# Designing a minibinder against bacterial phosphoglycolate phosphatase

The target was bacterial phosphoglycolate phosphatase from Eubacteriales.

Target sequence: MKKTVLFDLDGTLLDTLGDLAAGVNHVLSGFSFPQRTREEIRSFIGNGVPTLLRRSLPAGVSEDTVSRAISDFTAYYLAHICDNTVPYPGIPELLAALKRDGVNVGIVSNKKNEATRLICEKLLGGLYDYAHGAANEDERKPKPDMVYDAMAHFGASKDETVYVGDSNVDIETAWNAGIDCISVTWGYRDKAALEKAGATAFAEDAKQLPALLKAL

Starting binder: MTKWRLVRAQRRSQDSGDPELQQALRAFYFNEMSKAEFKRAVLAAKERHGGKLPPALLEYVDSL

Modelled complex:
């Protein structure tokens, strides 16, 4: 059994799409811009808030509008962070079982660190040992820096650590860190997209993760 | 052999300082290199290291 498991947050542990979409469409409404569908916003998620907003805004908007949209989104999202967000099915049970088995449970996200700590405390309190989001752009995934910080916190070796995520960014992060990666298929990318991105180990629901952790 | 073992080969290639092997491991892992190209790259690395590459990597390549 792997002794340390590091999880992505959005699209892996928590179904955050509803609240992210509400934040995007709140900002768009404030500028009198066309709304985006849930499916469009899902396709825009994964590369951080600036990219999410640039993809959501109409073509040709000024950089000042982009900056205001990002600021407005951030304030709104923090105030509404748990309106619709819930853990995916089986996630609380999985995390509790891992902790009961003495596995180190860490959360590593490109979500802003303040938002990461808040949402994890509210929705996953008592179910993880470490949670850290992005503090600056120099540390953002796919760079391995945040993974190395989490590993240092646990005193974990690369051989006993696995990364679990739902996107190509997570696969690349695990490769850059030199650790194994399991890709979940219930998040924001489908299995075909994950295969194209290099995924080689898949979980189709949370119940499959313990067996995969033993197989690695 | 599973592709997961390439992660361990990547770690070992960093220790040996072979950037060409590192690039090939990454490219093949991410489906940017054909099997034939990868086999050639590993065999070239084997020659550079006097026949000494991790047995697990060579076994994986033989299975392709």
């Amino acid at each position: 059994m792997k002794k340390t498991v590091l999880f992505d947050l959005d699209g892996t542990l928590l179904d955050t799409l509803g609240d992210l979409a509400a934040g995007v469409n709140h900002v768009l409404s404030g500028f009198s811009f066309p709304q985006r569908t849930r499916e469009e916003i899902r396709s825009f998620i994964g590369n951080g808030v600036p990219t999410l907003l640039r993809r959501s805004l109409p073509a040709g908007v000024s950089e000042d509008t982009v900056s205001r949209a990002i600021s407005d989104f951030t304030a709104y999202y923090l105030a509404h962070i748990c309106d619709n967000t819930v853990p995916y099915p089986g996630i609380p049970e999985l995390l509790a079982a891992l902790k009961r088995d003495g596995v180190n449970v860490g959360i590593v996200s490109n979500k802003k660190n303040e938002a990461t700590r808040l949402i994890c405390e509210k929705l996953l309190g008592g179910l993880y040992d470490y949670a850290h989001g992005a503090a600056n752009e120099d540390e953002r995934k796919p760079k391995p820096d945040m993974v190395y910080d989490a590993m240092a916190h646990f005193g974990a070796s690369k051989d006993e650590t696995v990364y679990v995520g739902d996107s190509n960014v997570d696969i690349e992060t695990a490769w850059n860190a030199g650790i194994d990666c399991i890709s979940v298929t219930w998040g924001y990318r489908d299995k075909a997209a994950l295969e194209k991105a290099g995924a080689t180990a898949f979980a189709e629901d949370a119940k499959q993760l313990p067996a995969l952790l033993k197989a690695l | 052999m599973t592709k997961w073992r390439l992660v361990r080969a990547q770690r070992r290639s960093q220790d040996s300082g072979d950037p060409e092997l590192q690039q090939a491991l990454r490219a093949f892992y991410f489906n940017e290199m054909s099997k034939a190209e990868f086999k050639r790259a590993v065999l070239a690395a084997k020659e550079r290291h006097g026949g000494k590459l991790p047995p697990a990597l060579l076994e994986y390549v033989d299975s392709l």

All structures and outcomes described here were predicted by computation, with designs judged at the interface, and none was measured.

1. The first variant combined R26Y and L64F. In the binder's second helix, R26 lay against target E172 and W175, with a salt bridge to E172 and a hydrogen bond to N176. Binder L64 had no steady target contact. The result was a predicted loss, with no reliable placement on the target. Tyrosine cannot form the salt bridge, a plausible cause, though L64F may have contributed.

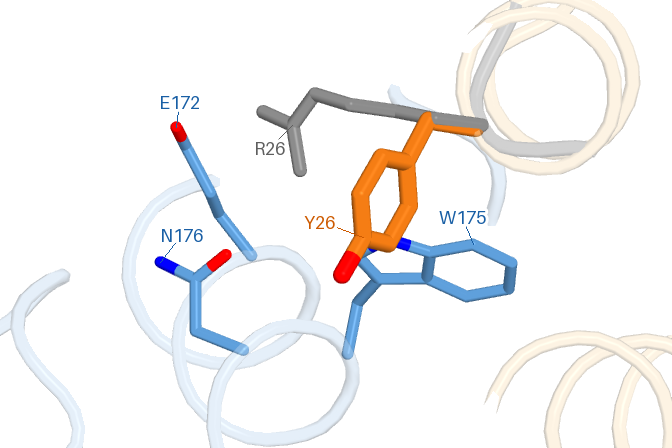
R26Y, overlaid on the earlier design's pose, with the old side chain in gray, the new one in orange and target E172, W175 and N176 in blue. In every panel, a dashed line is a polar contact in that particular model; the text counts only contacts that most of the models share.

2. Next, the starting design received W4R and R26K. W4, in the first helix, rested on target T200, A201 and L216, while binder R26 paired with target E172. This was a large predicted gain, and the variant became the best design so far. K26 preserved the arginine's contacts, whereas R4 retained only target L216. Binder R11 added a salt bridge to target D180 and packing against D159, and took over from binder R8 as the positive charge near target K2. Binder V7 lost touch with target G178 and I179. Better charge pairing at R11 may explain the gain, but neither substitution can be credited alone.

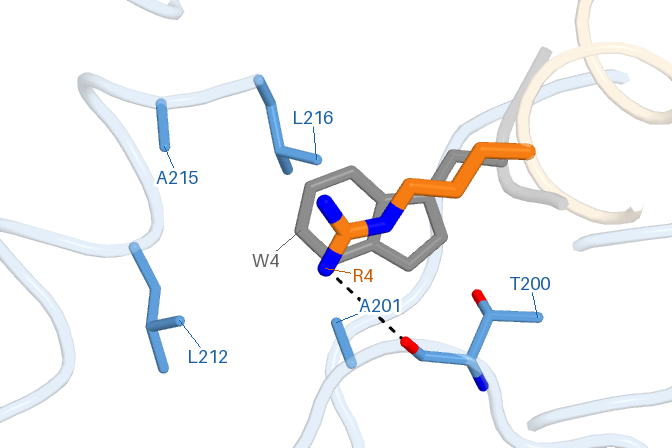
W4R beside target T200, A201, L212, A215 and L216.

3. Y29L changed a second-helix tyrosine that touched target W175 and hydrogen-bonded to the backbone of G198. It was expected to hurt badly, and the binding arrangement became uncertain. Leucine has neither the ring nor the hydroxyl, so it probably could not reproduce those interactions.

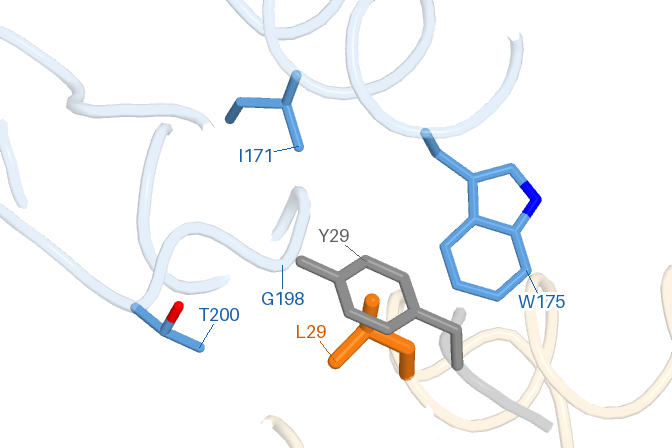
Y29L with target I171, W175, G198 and T200.

4. Q10F and Q14M replaced two first-helix glutamines. Q10 lay against target W175 and hydrogen-bonded to its backbone, while Q14 bonded to target K158 and the backbone of N176. The predicted loss was large, and no dependable pose emerged. Neither hydrophobic replacement can stand in for an amide's hydrogen bonds, so either could have been responsible.

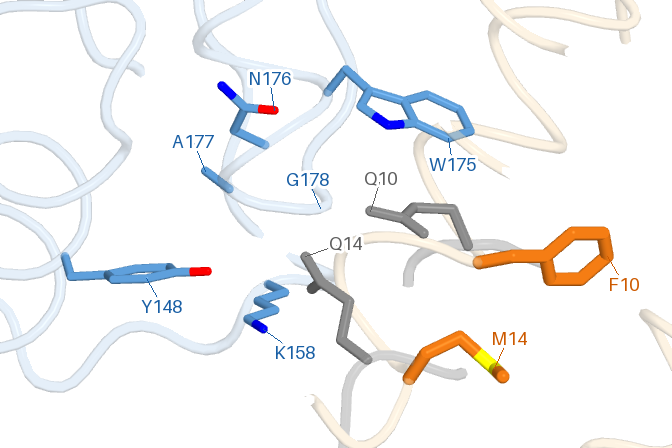
Q10F and Q14M, overlaid on the earlier design's pose, near target K158, W175 and N176.

5. R11K came with F30L. In the first helix, R11 formed salt bridges with target D159 and D180, touched K158 and hydrogen-bonded to the backbone of G178. In the second, F30 covered target I171, E172, W175 and A197. Together the substitutions were expected to hurt greatly. K11 kept only target K158 and the D159 bridge, and L30 touched only target E172. Binder R12 lost a salt bridge and Q14 its hydrogen bonds, although R4 and N31 gained polar contacts. Lysine offers fewer hydrogen bonds than arginine, and leucine less surface than phenylalanine, so both may have mattered.

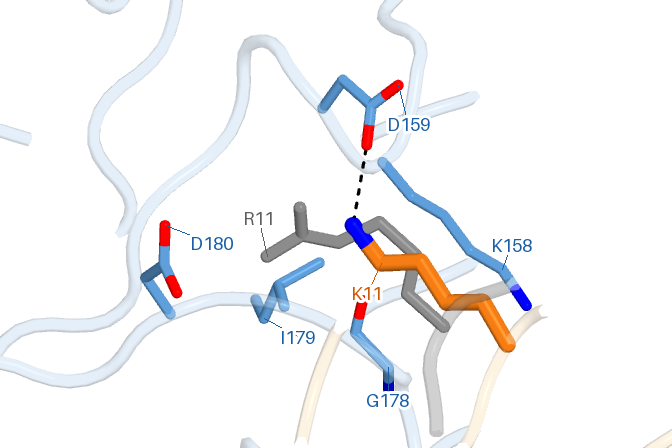
R11K among target K158, D159, G178, I179 and D180.

6. L6P altered a first-helix leucine that leaned on target W175. A large predicted loss followed, and the binder could not be placed with confidence. Proline lacks the backbone NH that helices rely on, so it may have distorted this stretch of the binding face.

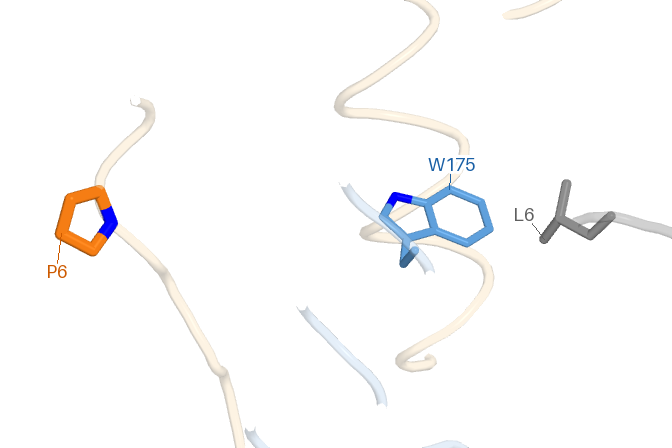
L6P, overlaid on the earlier design's pose, next to target W175.

7. V7D and K26G changed one residue in each of the first two helices. Both had touched target W175, and the lysine also bonded to target E172 and N176. The variant was expected to hurt severely, and its pose was unresolved. Aspartate likely put a charge into a hydrophobic contact, while glycine removed a bonding side chain and may have loosened the helix.

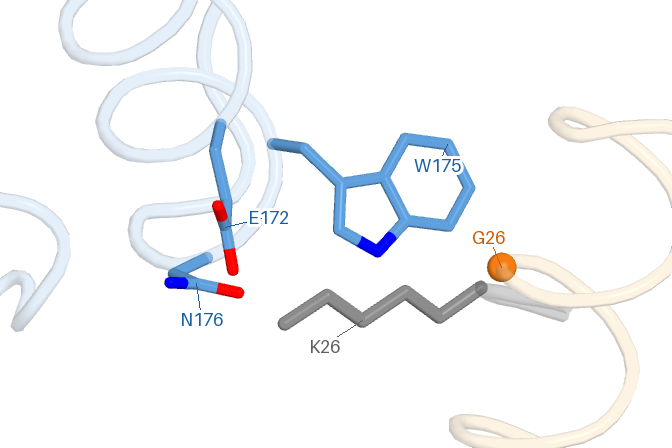
K26G, overlaid on the earlier design's pose, with target E172, W175 and N176.

8. Q14R replaced the glutamine that hydrogen-bonded to target K158 and the N176 backbone. The outcome was a large predicted loss, without a trustworthy complex. A longer, positive side chain may have been repelled by K158, and arginine cannot accept a hydrogen bond from lysine as glutamine can.

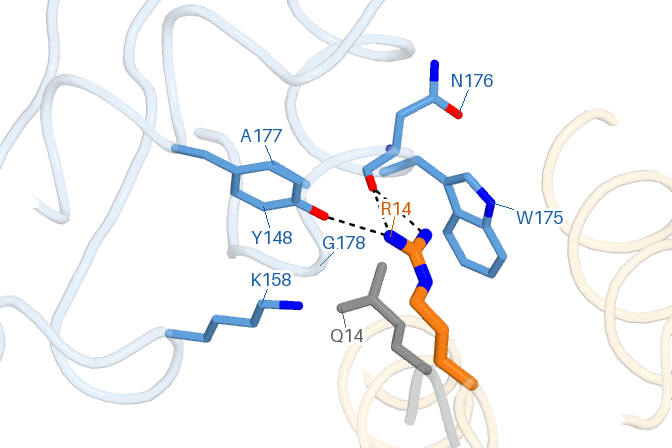
Q14R near target Y148, K158, W175 and N176.

9. L25I exchanged a second-helix leucine, which sat against target W175, for its isomer. This was expected to hurt substantially, and no clear binding mode remained. The two residues have similar size and hydrophobicity, so shape is the likely cause: isoleucine branches closer to the backbone.

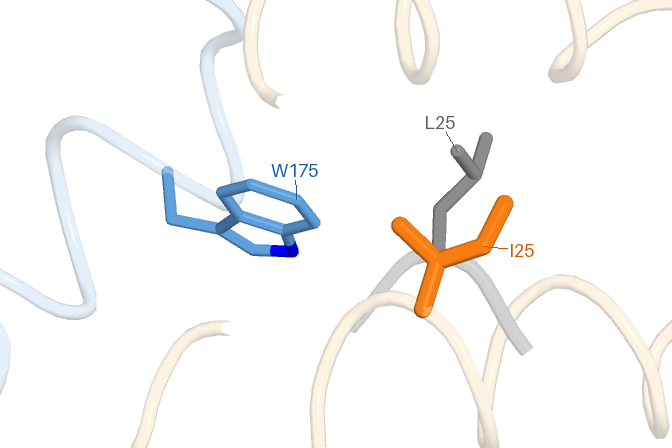
L25I beside target W175.

10. V7L added one carbon to the first-helix valine touching target W175. The predicted loss was large, leaving the binder's position in doubt. The space beside the tryptophan may be too tight for a longer side chain.

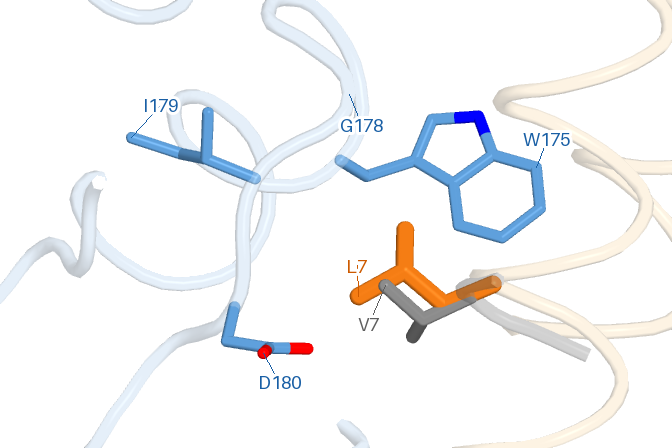
V7L with target W175, G178, I179 and D180.

11. V7F put an aromatic ring at the same contact with target W175. It too was expected to hurt badly, again with no reliable pose. Together with V7L and the variant containing V7D, this suggested that the position favors a compact, nonpolar residue.

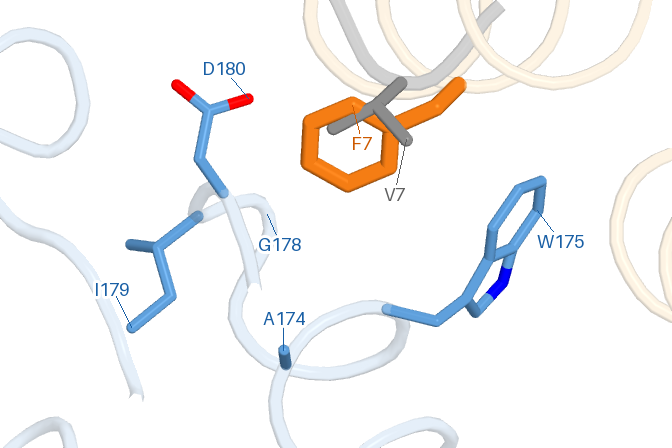
V7F with target A174, W175, G178, I179 and D180.

12. L6I and Y29F changed two residues bordering target W175, of which the tyrosine also bonded to the backbone of target G198. The pair gave a large predicted loss and an uncertain placement. Removing the tyrosine's hydroxyl, moving the leucine's branch point, or both could account for it.

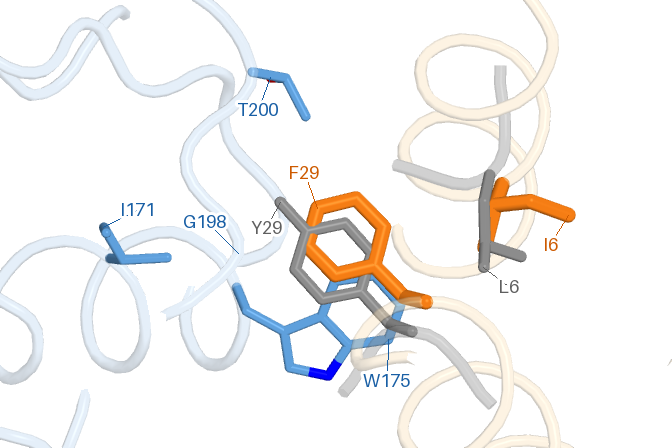
Y29F and L6I around target I171, W175, G198 and T200.

13. K35E and S63A fell in the third and fourth helices, where neither original residue steadily touched the target. They were expected to help, and both were carried into the new best design so far. Neither replacement made a steady contact, so the contacts do not explain the gain. A shift in overall charge or alanine's preference for helices might have played a part.

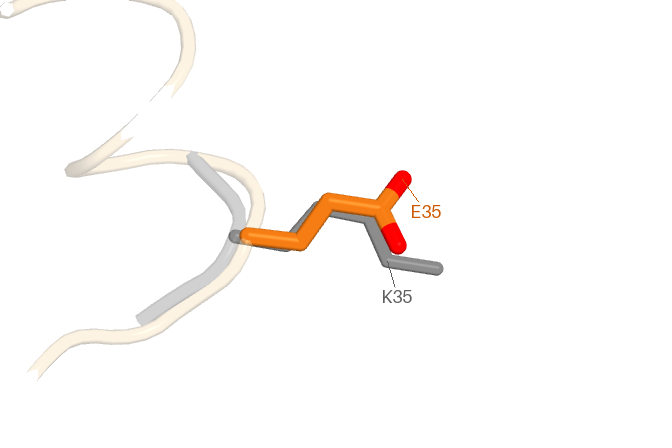
K35E, with no target residue close enough to draw.

14. Q10N shortened the glutamine that lay on target W175 and hydrogen-bonded to its backbone. This brought a predicted gain, making the variant the best design so far. N10 preserved both interactions. The shorter amide may hold them with less flexibility to lose, while keeping the bonding group that Q10F had removed.

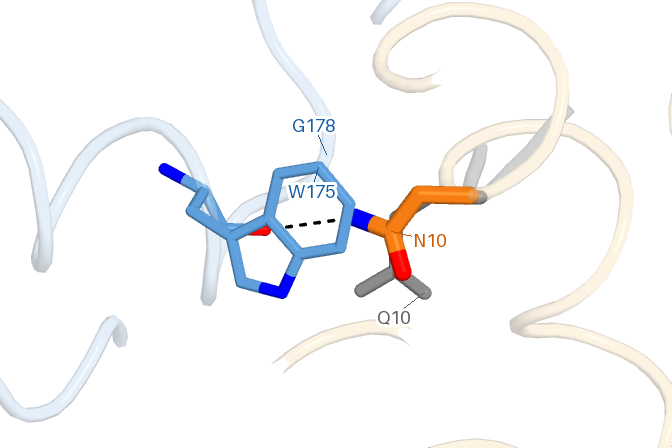
Q10N next to target W175 and G178.

15. N31G removed a side chain in the loop after the second helix, which had no lasting target contact in the best design so far. The result was a predicted loss. G31 made no steady contact either, so the cause is unclear, though glycine may have made the loop more mobile.

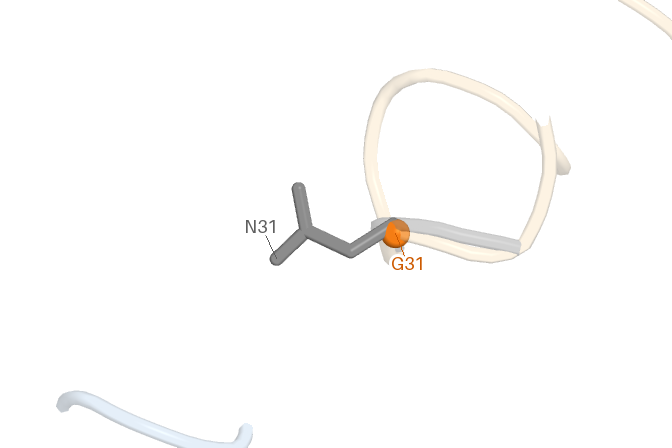
N31G, with no target residue near enough to show.

16. D15E in the first helix was paired with K46S in the third. Neither original residue engaged the target consistently. The variant was expected to hurt. The replacements also lacked steady contacts, so the interface offered no explanation.

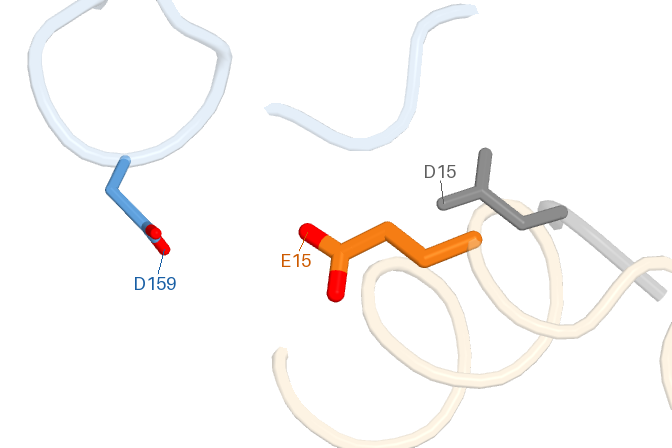
D15E near target D159.

17. T2S removed a methyl group at the start of the first helix, from a residue with no stable target contact. The predicted effect was about neutral, and the substitution was not kept. S2 likewise had no regular partner, consistent with a minor role for that methyl.

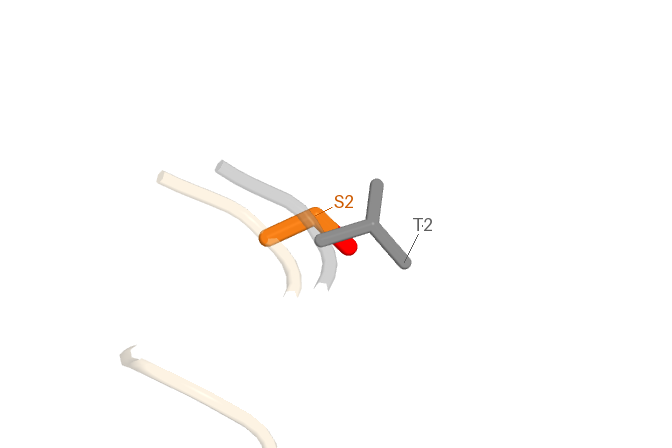
T2S, with no target residue within drawing range.

18. R4M was combined with Y29I. R4 only grazed target A215 and L216, while Y29 rested on target W175 and G198 and bonded to the latter's backbone. The predicted loss was large, with no convincing pose. The resemblance to Y29L points toward the missing tyrosine, although R4M was not tested alone.

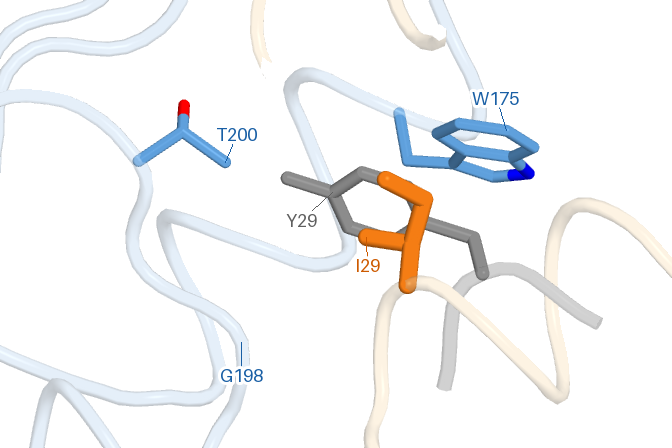
Y29I with target W175, G198 and T200.

The best design overall carried W4R, Q10N, R26K, K35E and S63A. It showed a large predicted gain over the start, and its interface was modelled with confidence.

Final binder: MTKRRLVRANRRSQDSGDPELQQALKAFYFNEMSEAEFKRAVLAAKERHGGKLPPALLEYVDAL

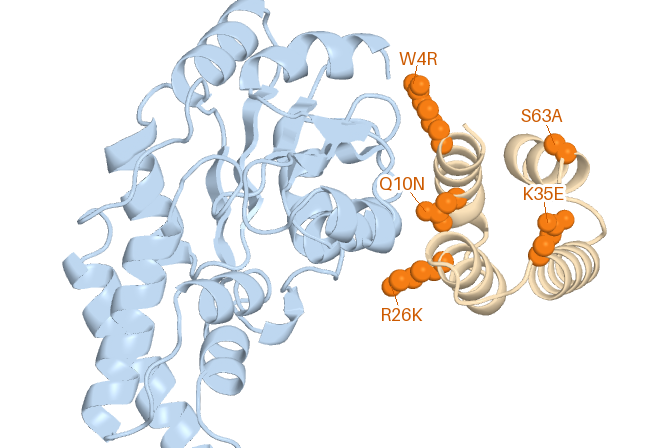
The final complex, with the target in pale blue, the binder in pale orange and the side chains that differ from the start as orange spheres.

The predictions favor a binder that closely surrounds target W175 using two helices. Binder L6, V7 and L25 supplied the aliphatic contacts, and shape appeared to matter: a compact valine at 7, and leucine over isoleucine at 25. Binder Y29 and F30 added aromatic surface, with the tyrosine also bonding to the backbone of target G198. At binder position 10, an amide reached the W175 backbone, and asparagine was preferred to glutamine.

Around this core, the predictions favor positive side chains facing the target's acids: arginine at 11 for target D159 and D180, arginine at 12 for D159, and lysine or arginine at 26 for E172. Beside target K158, a neutral glutamine suited binder position 14. Position 4 did not need a tryptophan. The evidence for 11, 26 and 30 came from paired substitutions, and position 12 was never varied, nor was binder K3, which rested on target T200.

The predictions argue against proline within the first helix, extra bulk at 7, positive charge at 14, aliphatic replacements at 29, and stripping out the hydrogen bonds and salt bridges that ring the target's tryptophan.